User: How does a nanobody grip a site made of exposed strand backbone, small hydrophobic side chains and scattered charges? The target is a bacterial gamma-butyrobetaine hydroxylase-like N-terminal domain-containing protein.

Target: MDARYKPVSVDVSNSEQLFKVEWGDGHVTELSLFGLRKNCPCVTCRGGHSEMGKYEPELFRIKPTRTYEIVKAEPVGNHALKITWNDGHNAGMYRWQLIRDMDEAVQKLSEKKEE

Starting nanobody: QVQLQESGGGLVQAGGSLRLSCAASGGTIVALAMAWFRQAPGKAREFAAGINLFGGSADYEDSVKGRFTISRDNAKNTMYLQMNSLKPEDTAVYYCAASNTWSSKGPWRPENYKYWGKGTQVTVSS

Folding the sequences together gives this model.
Amino acid sequence: MDARYKPVSVDVSNSEQLFKVEWGDGHVTELSLFGLRKNCPCVTCRGGHSEMGKYEPELFRIKPTRTYEIVKAEPVGNHALKITWNDGHNAGMYRWQLIRDMDEAVQKLSEKKEE
Amino acid sequence: QVQLQESGGGLVQAGGSLRLSCAASGGTIVALAMAWFRQAPGKAREFAAGINLFGGSADYEDSVKGRFTISRDNAKNTMYLQMNSLKPEDTAVYYCAASNTWSSKGPWRPENYKYWGKGTQVTVSS
């Protein structure tokens, strides 16, 4: 497994509303729980099979319209994390590559200047 | 306020066995790592056994390896410590601890754990 997609540390904080990962290459990801929930990769949340693999990195940067809490996080093999949310939703399997890709997409948005 | 609660401590003769249990109450935590620490009289609290995010990957202090087994029952959301072949030097207060942080490098220091039980006494007589 590519070191950039291998988690060596994971932190879930409902109080800070942050999901954090340190990767094998030393990079640190910090994502809002709101953005993570809104970007759930399951078919239902995406709106169908043709929408699988799509995500909206800008949702990590907006003011949350509500609070989501993680109730449970379970590894799925060595490649994904299954998250159960306090709204009962548990269909999302977040591949580590997806989490890293979303973080990198969010960082690219932050480099963009508005005029 | 989330609290952890230990049970199963007591007095046992050397060579005997005990099974400790730890459960959460008063709220929800995402326990990505859980551990047992122990504190003998006049000593610092020290790591005994830990279990992590990746399906019960377990780690043990050298003095208990092979005698203690940590496990987790996901259905009951309960952690256990099976202690076999107990020795007088195992006498201590045993604390369960939980963290919302997991690390593959397994830092076993008490300051890395946010949630603690009140402790349960284990006494091993000769």

Expert: It has to replace water's hydrogen bonds while covering nonpolar surface. Every structure and effect here comes from computational prediction, not measurement. Numbering is sequential along each chain, without an antibody scheme. All substitutions are in the binder, and each variant is compared with the parent sequence, the best so far.

User: Hypothetically, would V30L with L53E make binding worse or better?

Expert: Far worse, by prediction. V30 in CDR1 packs against target V12, I70 and V71, and L53 in CDR2 against target P75. The variant has no reliable pose. A charge beside proline may be costly, but either substitution could be responsible.

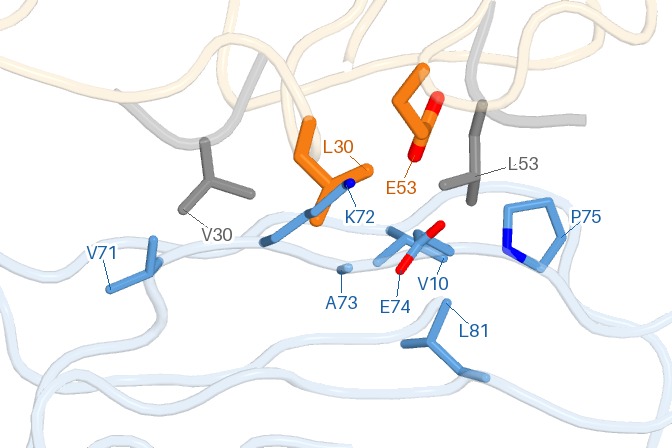
V30L and L53E overlaid on the parent's pose near target V71 and P75, with old side chains gray, new ones orange and target residues blue. Dashes in these pictures mark polar contacts in a single prediction; the text follows the consensus of the predictions, so the two can differ.

User: Do I29M and T101W push affinity up or down?

Expert: Down, in the model. Position 29 only grazes target V71 either way. In CDR3, tryptophan trades T101's hydrogen bond to target D11 for packing, probably a poor exchange beside a carboxylate. Binder W102 also loses its bond to target S9.

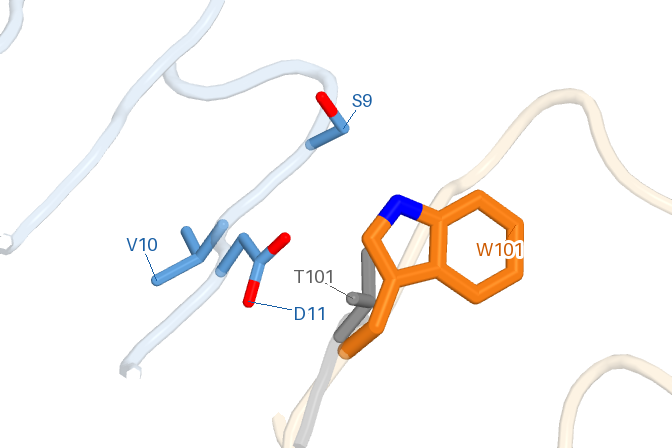
T101W beside target S9, V10 and D11.

User: True or false: L53S with T101S changes binding very little.

Expert: False; predicted binding deteriorates sharply, leaving no trustworthy pose. Serine keeps a hydroxyl that could reach target D11, so I suspect the lost leucine against target P75, though threonine's methyl may matter too.

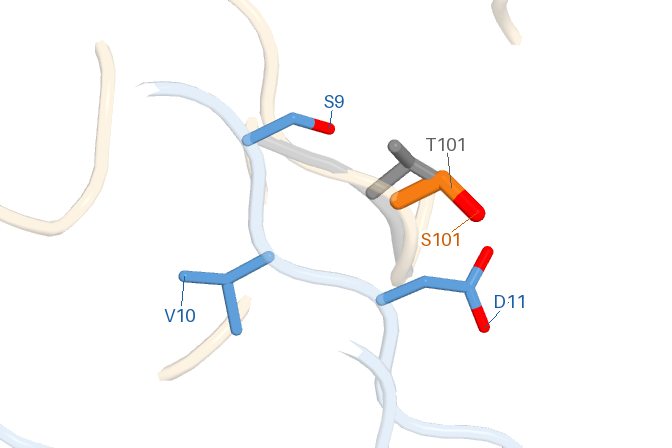
T101S overlaid on the parent's pose near target D11.

User: Can I order L53N with F54M without worrying about losing binding?

Expert: No, expect a steep drop. Both parent residues cover target P75, and the variant finds no convincing placement. A polar amide and a flexible chain may cover that ring poorly.

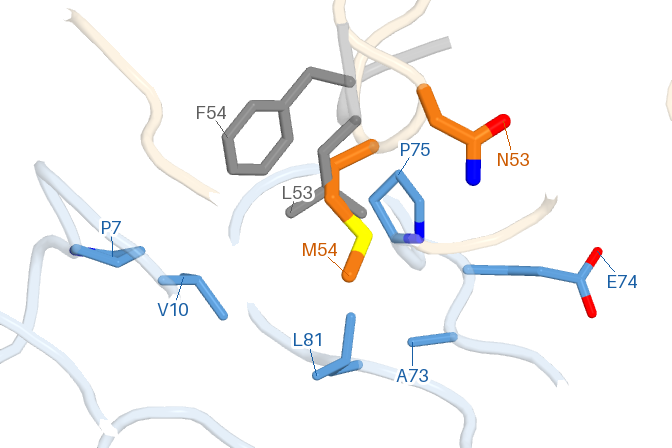
L53N and F54M overlaid on the parent's pose around target P75.

User: What's the effect of F54V with N100L?

Expert: Negative, and strongly so in the prediction, with no dependable pose. Valine shortens the reach toward target P75. N100 in CDR3 bonds to target V12's backbone through both main chain and side chain, and leucine cannot supply the latter.

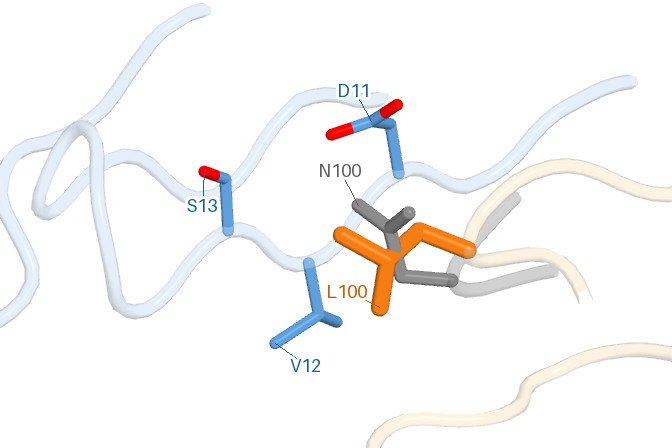
N100L overlaid on the parent's pose near target D11 and V12.

User: Would N100L with S104R make binding worse or better?

Expert: Much worse, the model suggests, and the pose is uncertain. The parent's side chains here hydrogen-bond to the backbone of target V12 and V8, respectively. N100L recurs in large losses, hinting that this position needs polarity.

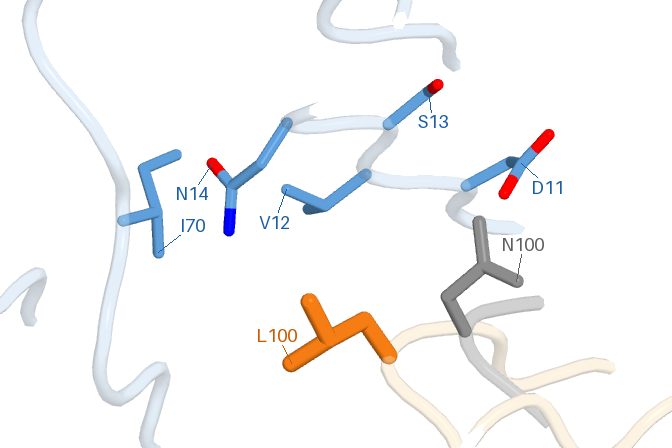
N100L near target D11, V12 and S13.

User: What's your opinion of I29E, G55Y and N100T: affinity up or down?

Expert: Up, as computed, so this becomes the parent sequence. E29 swaps a glancing contact for hydrogen bonds to target S15 and the backbone of N14 and S15. Y55 packs on target P75, which glycine hardly reaches. T100 keeps the main-chain bond to target V12, while its side chain now bonds to D11. Any of these could contribute.

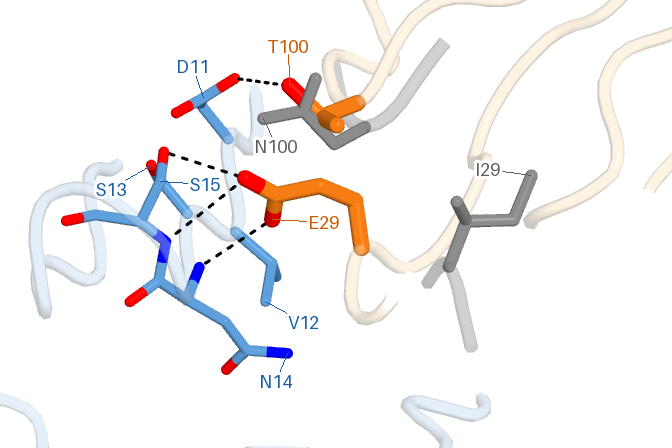
I29E and N100T along target D11 to S15.

User: True or false: N52D with S104R makes little difference.

Expert: False; modelled binding improves, and both carry forward. Position 52 has no lasting target contact either way. R104 keeps the backbone pairing and packing with target V8, but loses serine's extra bond and nears the positive target K6. These contacts don't explain the gain.

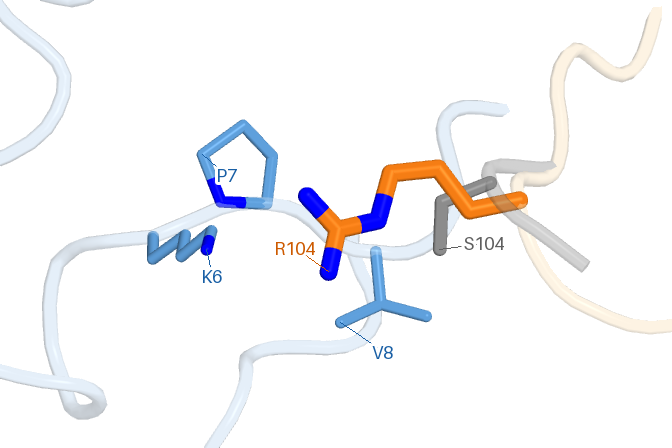
S104R beside target K6, P7 and V8.

User: Can I safely order V30F, F54Y and K114F?

Expert: No, predicted binding falls steeply, with no credible pose. F54 now nestles among target V10, P75, L81 and W96, where a hydroxyl may be unwelcome. F30 could crowd target I70 and V71, while the parent's K114 only brushes the target.

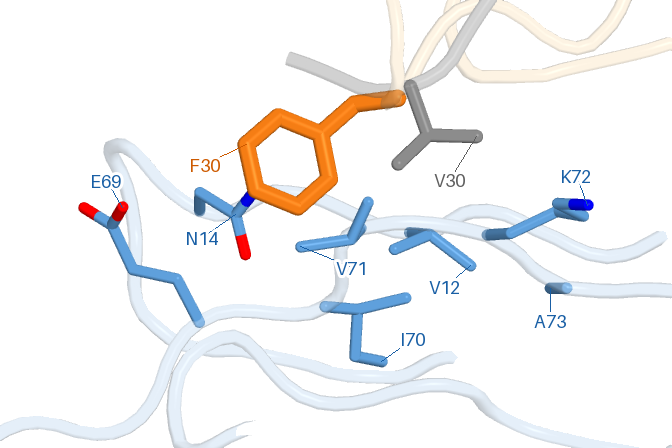
V30F overlaid on the parent's pose near target I70 and V71.

User: How do T101D and R104G affect binding?

Expert: Negatively, by a wide computed margin, and the pose is unresolved. Aspartate plausibly repels target D11, threonine's hydrogen-bond partner. Glycine removes the side chain lying against target V8 and may loosen the loop.

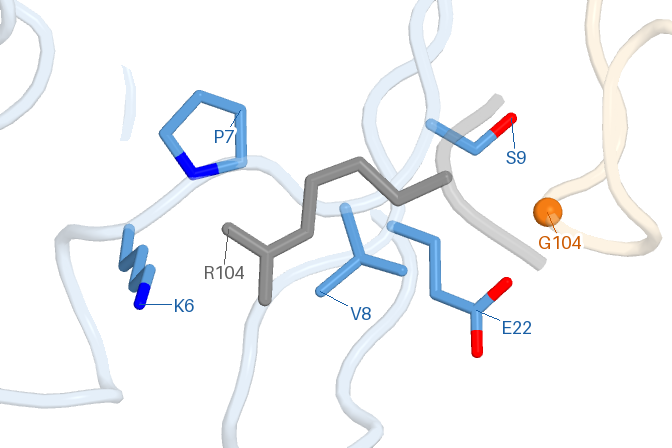
R104G overlaid on the parent's pose near target K6 and V8.

User: Hypothetically, is Y55G with K105M worse or better?

Expert: Worse, according to the prediction. Glycine gives up the packing on target P75, and methionine loses K105's contact with target V8 and salt bridge to E22. Either loss could matter.

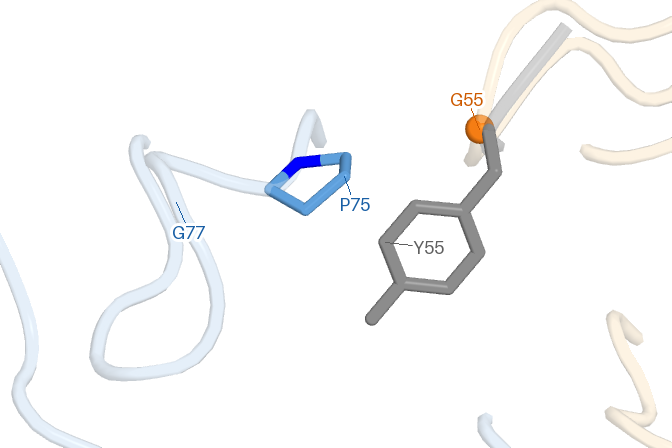
Y55G near target P75 and G77.

User: Do Y55W and K114N move affinity up or down?

Expert: Down, in the model. Tryptophan still rests on target P75, and N114 loses only faint contacts with target S13 and E16, so the contacts offer no clear cause.

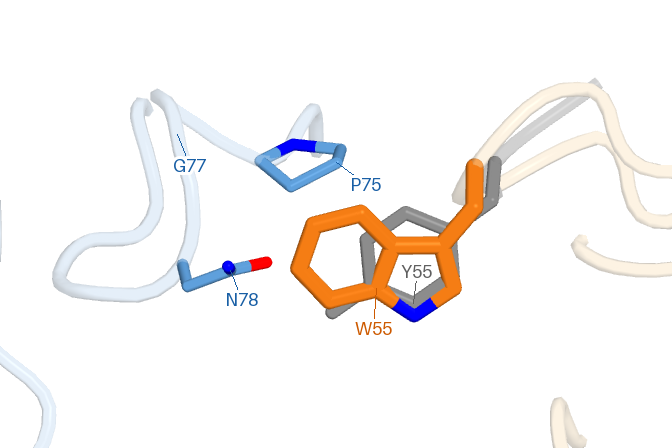
Y55W near target P75, G77 and N78.

User: True or false: V30L with G56D leaves binding much as it is.

Expert: False; computed binding improves, making this the parent sequence. Position 30 shifts from target I70 and V71 to V71 and K72, and binder F54 adds target A73. Position 56 makes no stable contact either way. V30L's success here points toward L53E in the earlier loss, although the background differs.

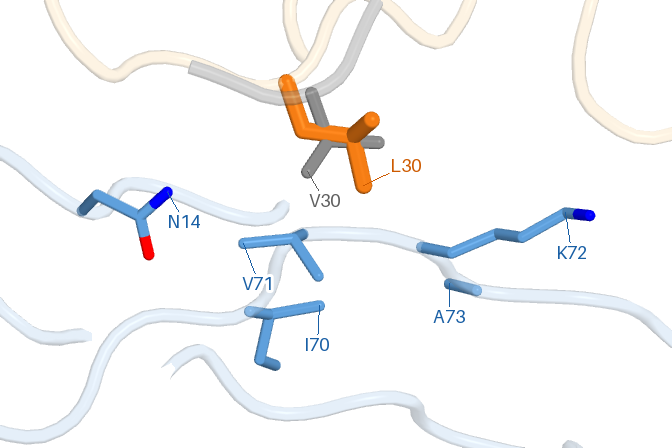
V30L beside target I70, V71 and K72.

User: Can I order F54E with S103G without risking binding?

Expert: No, expect a large loss and no reliable pose. S103 merely skims target V8 and S9, so the likelier cause is a charge replacing phenylalanine in the target's hydrophobic pocket.

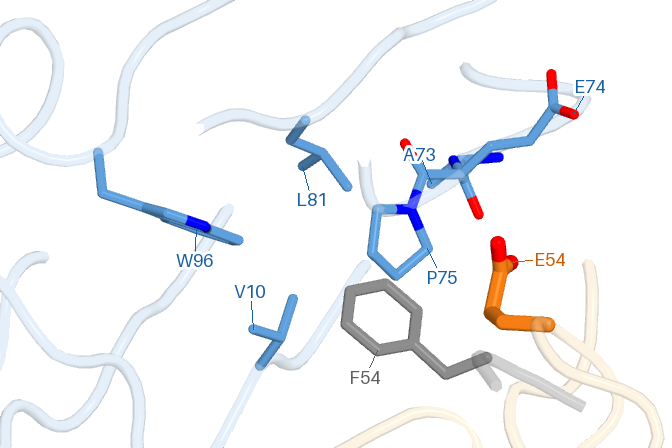
F54E overlaid on the parent's pose among target V10, P75, L81 and W96.

User: A verdict on the effect of K105R with N112Q?

Expert: Neutral, as predicted, so the parent sequence stays. R105 loses lysine's contact with target V8, and position 112 stays clear of the target. Binder W102's bond to target S9 also goes, at little apparent cost.

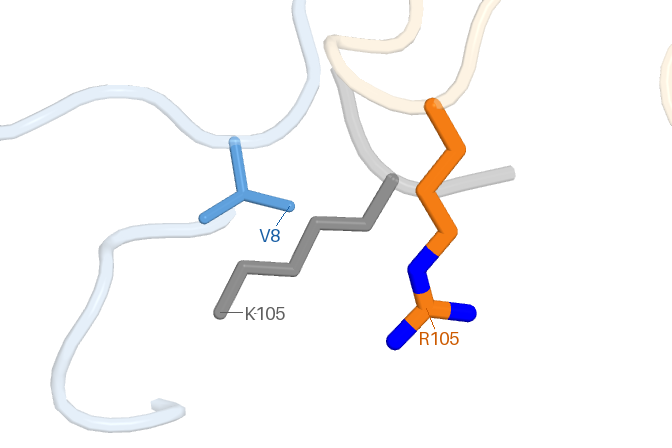
K105R near target V8.

User: Would L32I with F54L make binding worse or better?

Expert: Far worse, in the model. Position 32 moves from target V10 to V12. L54 keeps target V10 but loses A73, P75, L81 and W96, suggesting that hydrophobicity without the ring's reach is insufficient.

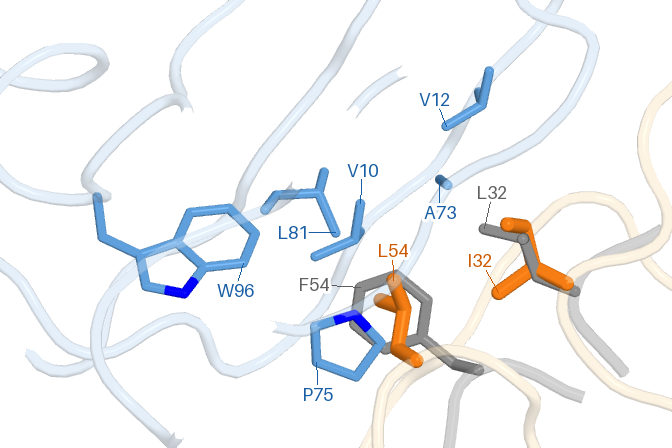
L32I and F54L near target V10, V12, P75 and W96.

User: Up or down for affinity with K105R and P107L?

Expert: Up, by prediction, and both are kept. R105 now lies against target V8 and forms a salt bridge with E22, although binder W102 loses its packing on target V8 to V10. Position 107 has no persistent contact either way. Since K105R with N112Q is neutral, replacing proline may help by letting the loop position the arginine.

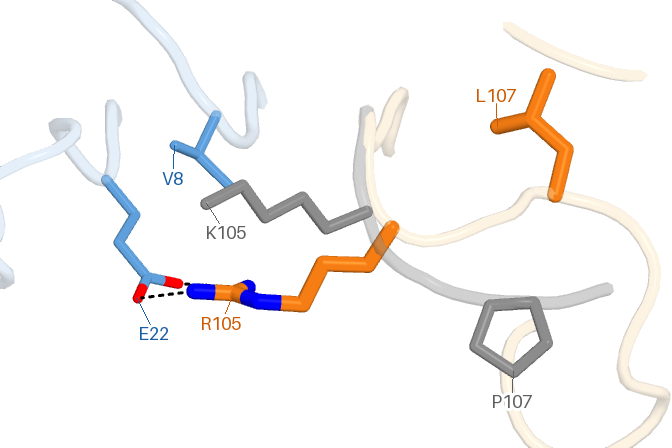
K105R and P107L, with target V8 and E22.

User: True or false: F54Q with Y55M barely changes binding.

Expert: False; predicted binding deteriorates greatly. Q54 exchanges all the pocket packing for a hydrogen bond to target A73's backbone, and M55 leaves target P75. One polar bond apparently cannot repay so much uncovered surface.

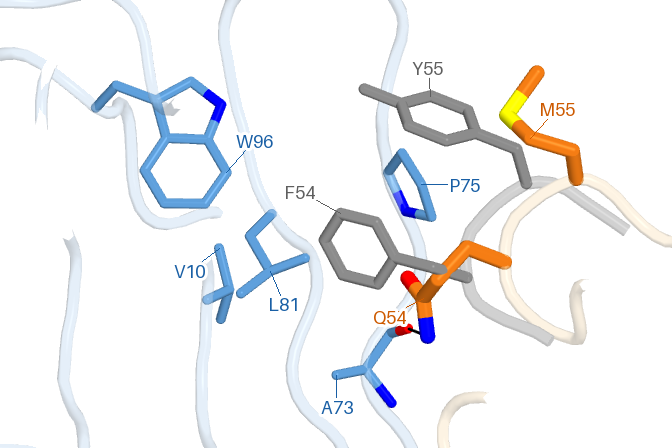
F54Q and Y55M near target A73, P75 and W96.

User: Which design is best overall, and what does this target want?

Expert: The best carries I29E, V30L, N52D, G55Y, G56D, N100T, S104R, K105R and P107L. It has a confidently modelled interface and is predicted to bind far better than the start.

Best design: QVQLQESGGGLVQAGGSLRLSCAASGGTELALAMAWFRQAPGKAREFAAGIDLFYDSADYEDSVKGRFTISRDNAKNTMYLQMNSLKPEDTAVYYCAASTTWSRRGLWRPENYKYWGKGTQVTVSS

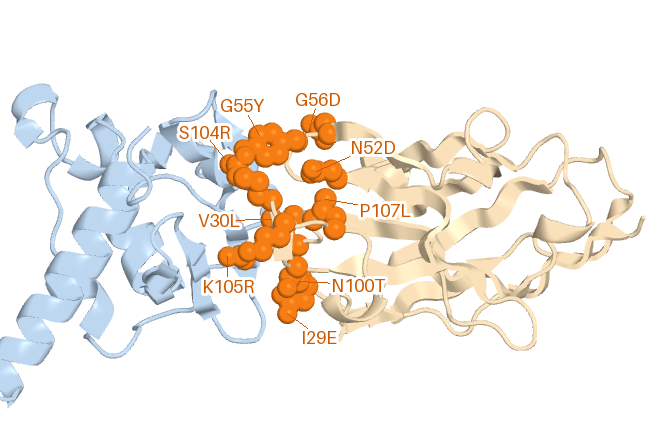
The whole final complex, with the target pale blue, the binder pale orange and side chains that differ from the start as orange spheres.

The predictions favor a CDR3 that pairs through backbone at 100, 102 and 104 with target V12, V10 and V8. They favor threonines at 100 and 101 bonding to target D11, and a positive side chain at 105 reaching target E22. In CDR2, they favor phenylalanine at 54 against target V10, A73, P75, L81 and W96, with tyrosine at 55 over P75. In CDR1, they favor glutamate at 29 bonding to target N14 and S15, leucine at 30 against target V71 and K72, and leucine at 32 against target V10.

They argue against replacing F54, polar residues at 53, leucine at 100, and bulk or negative charge at 101. Because substitutions always come in groups, each of these preferences is an inference.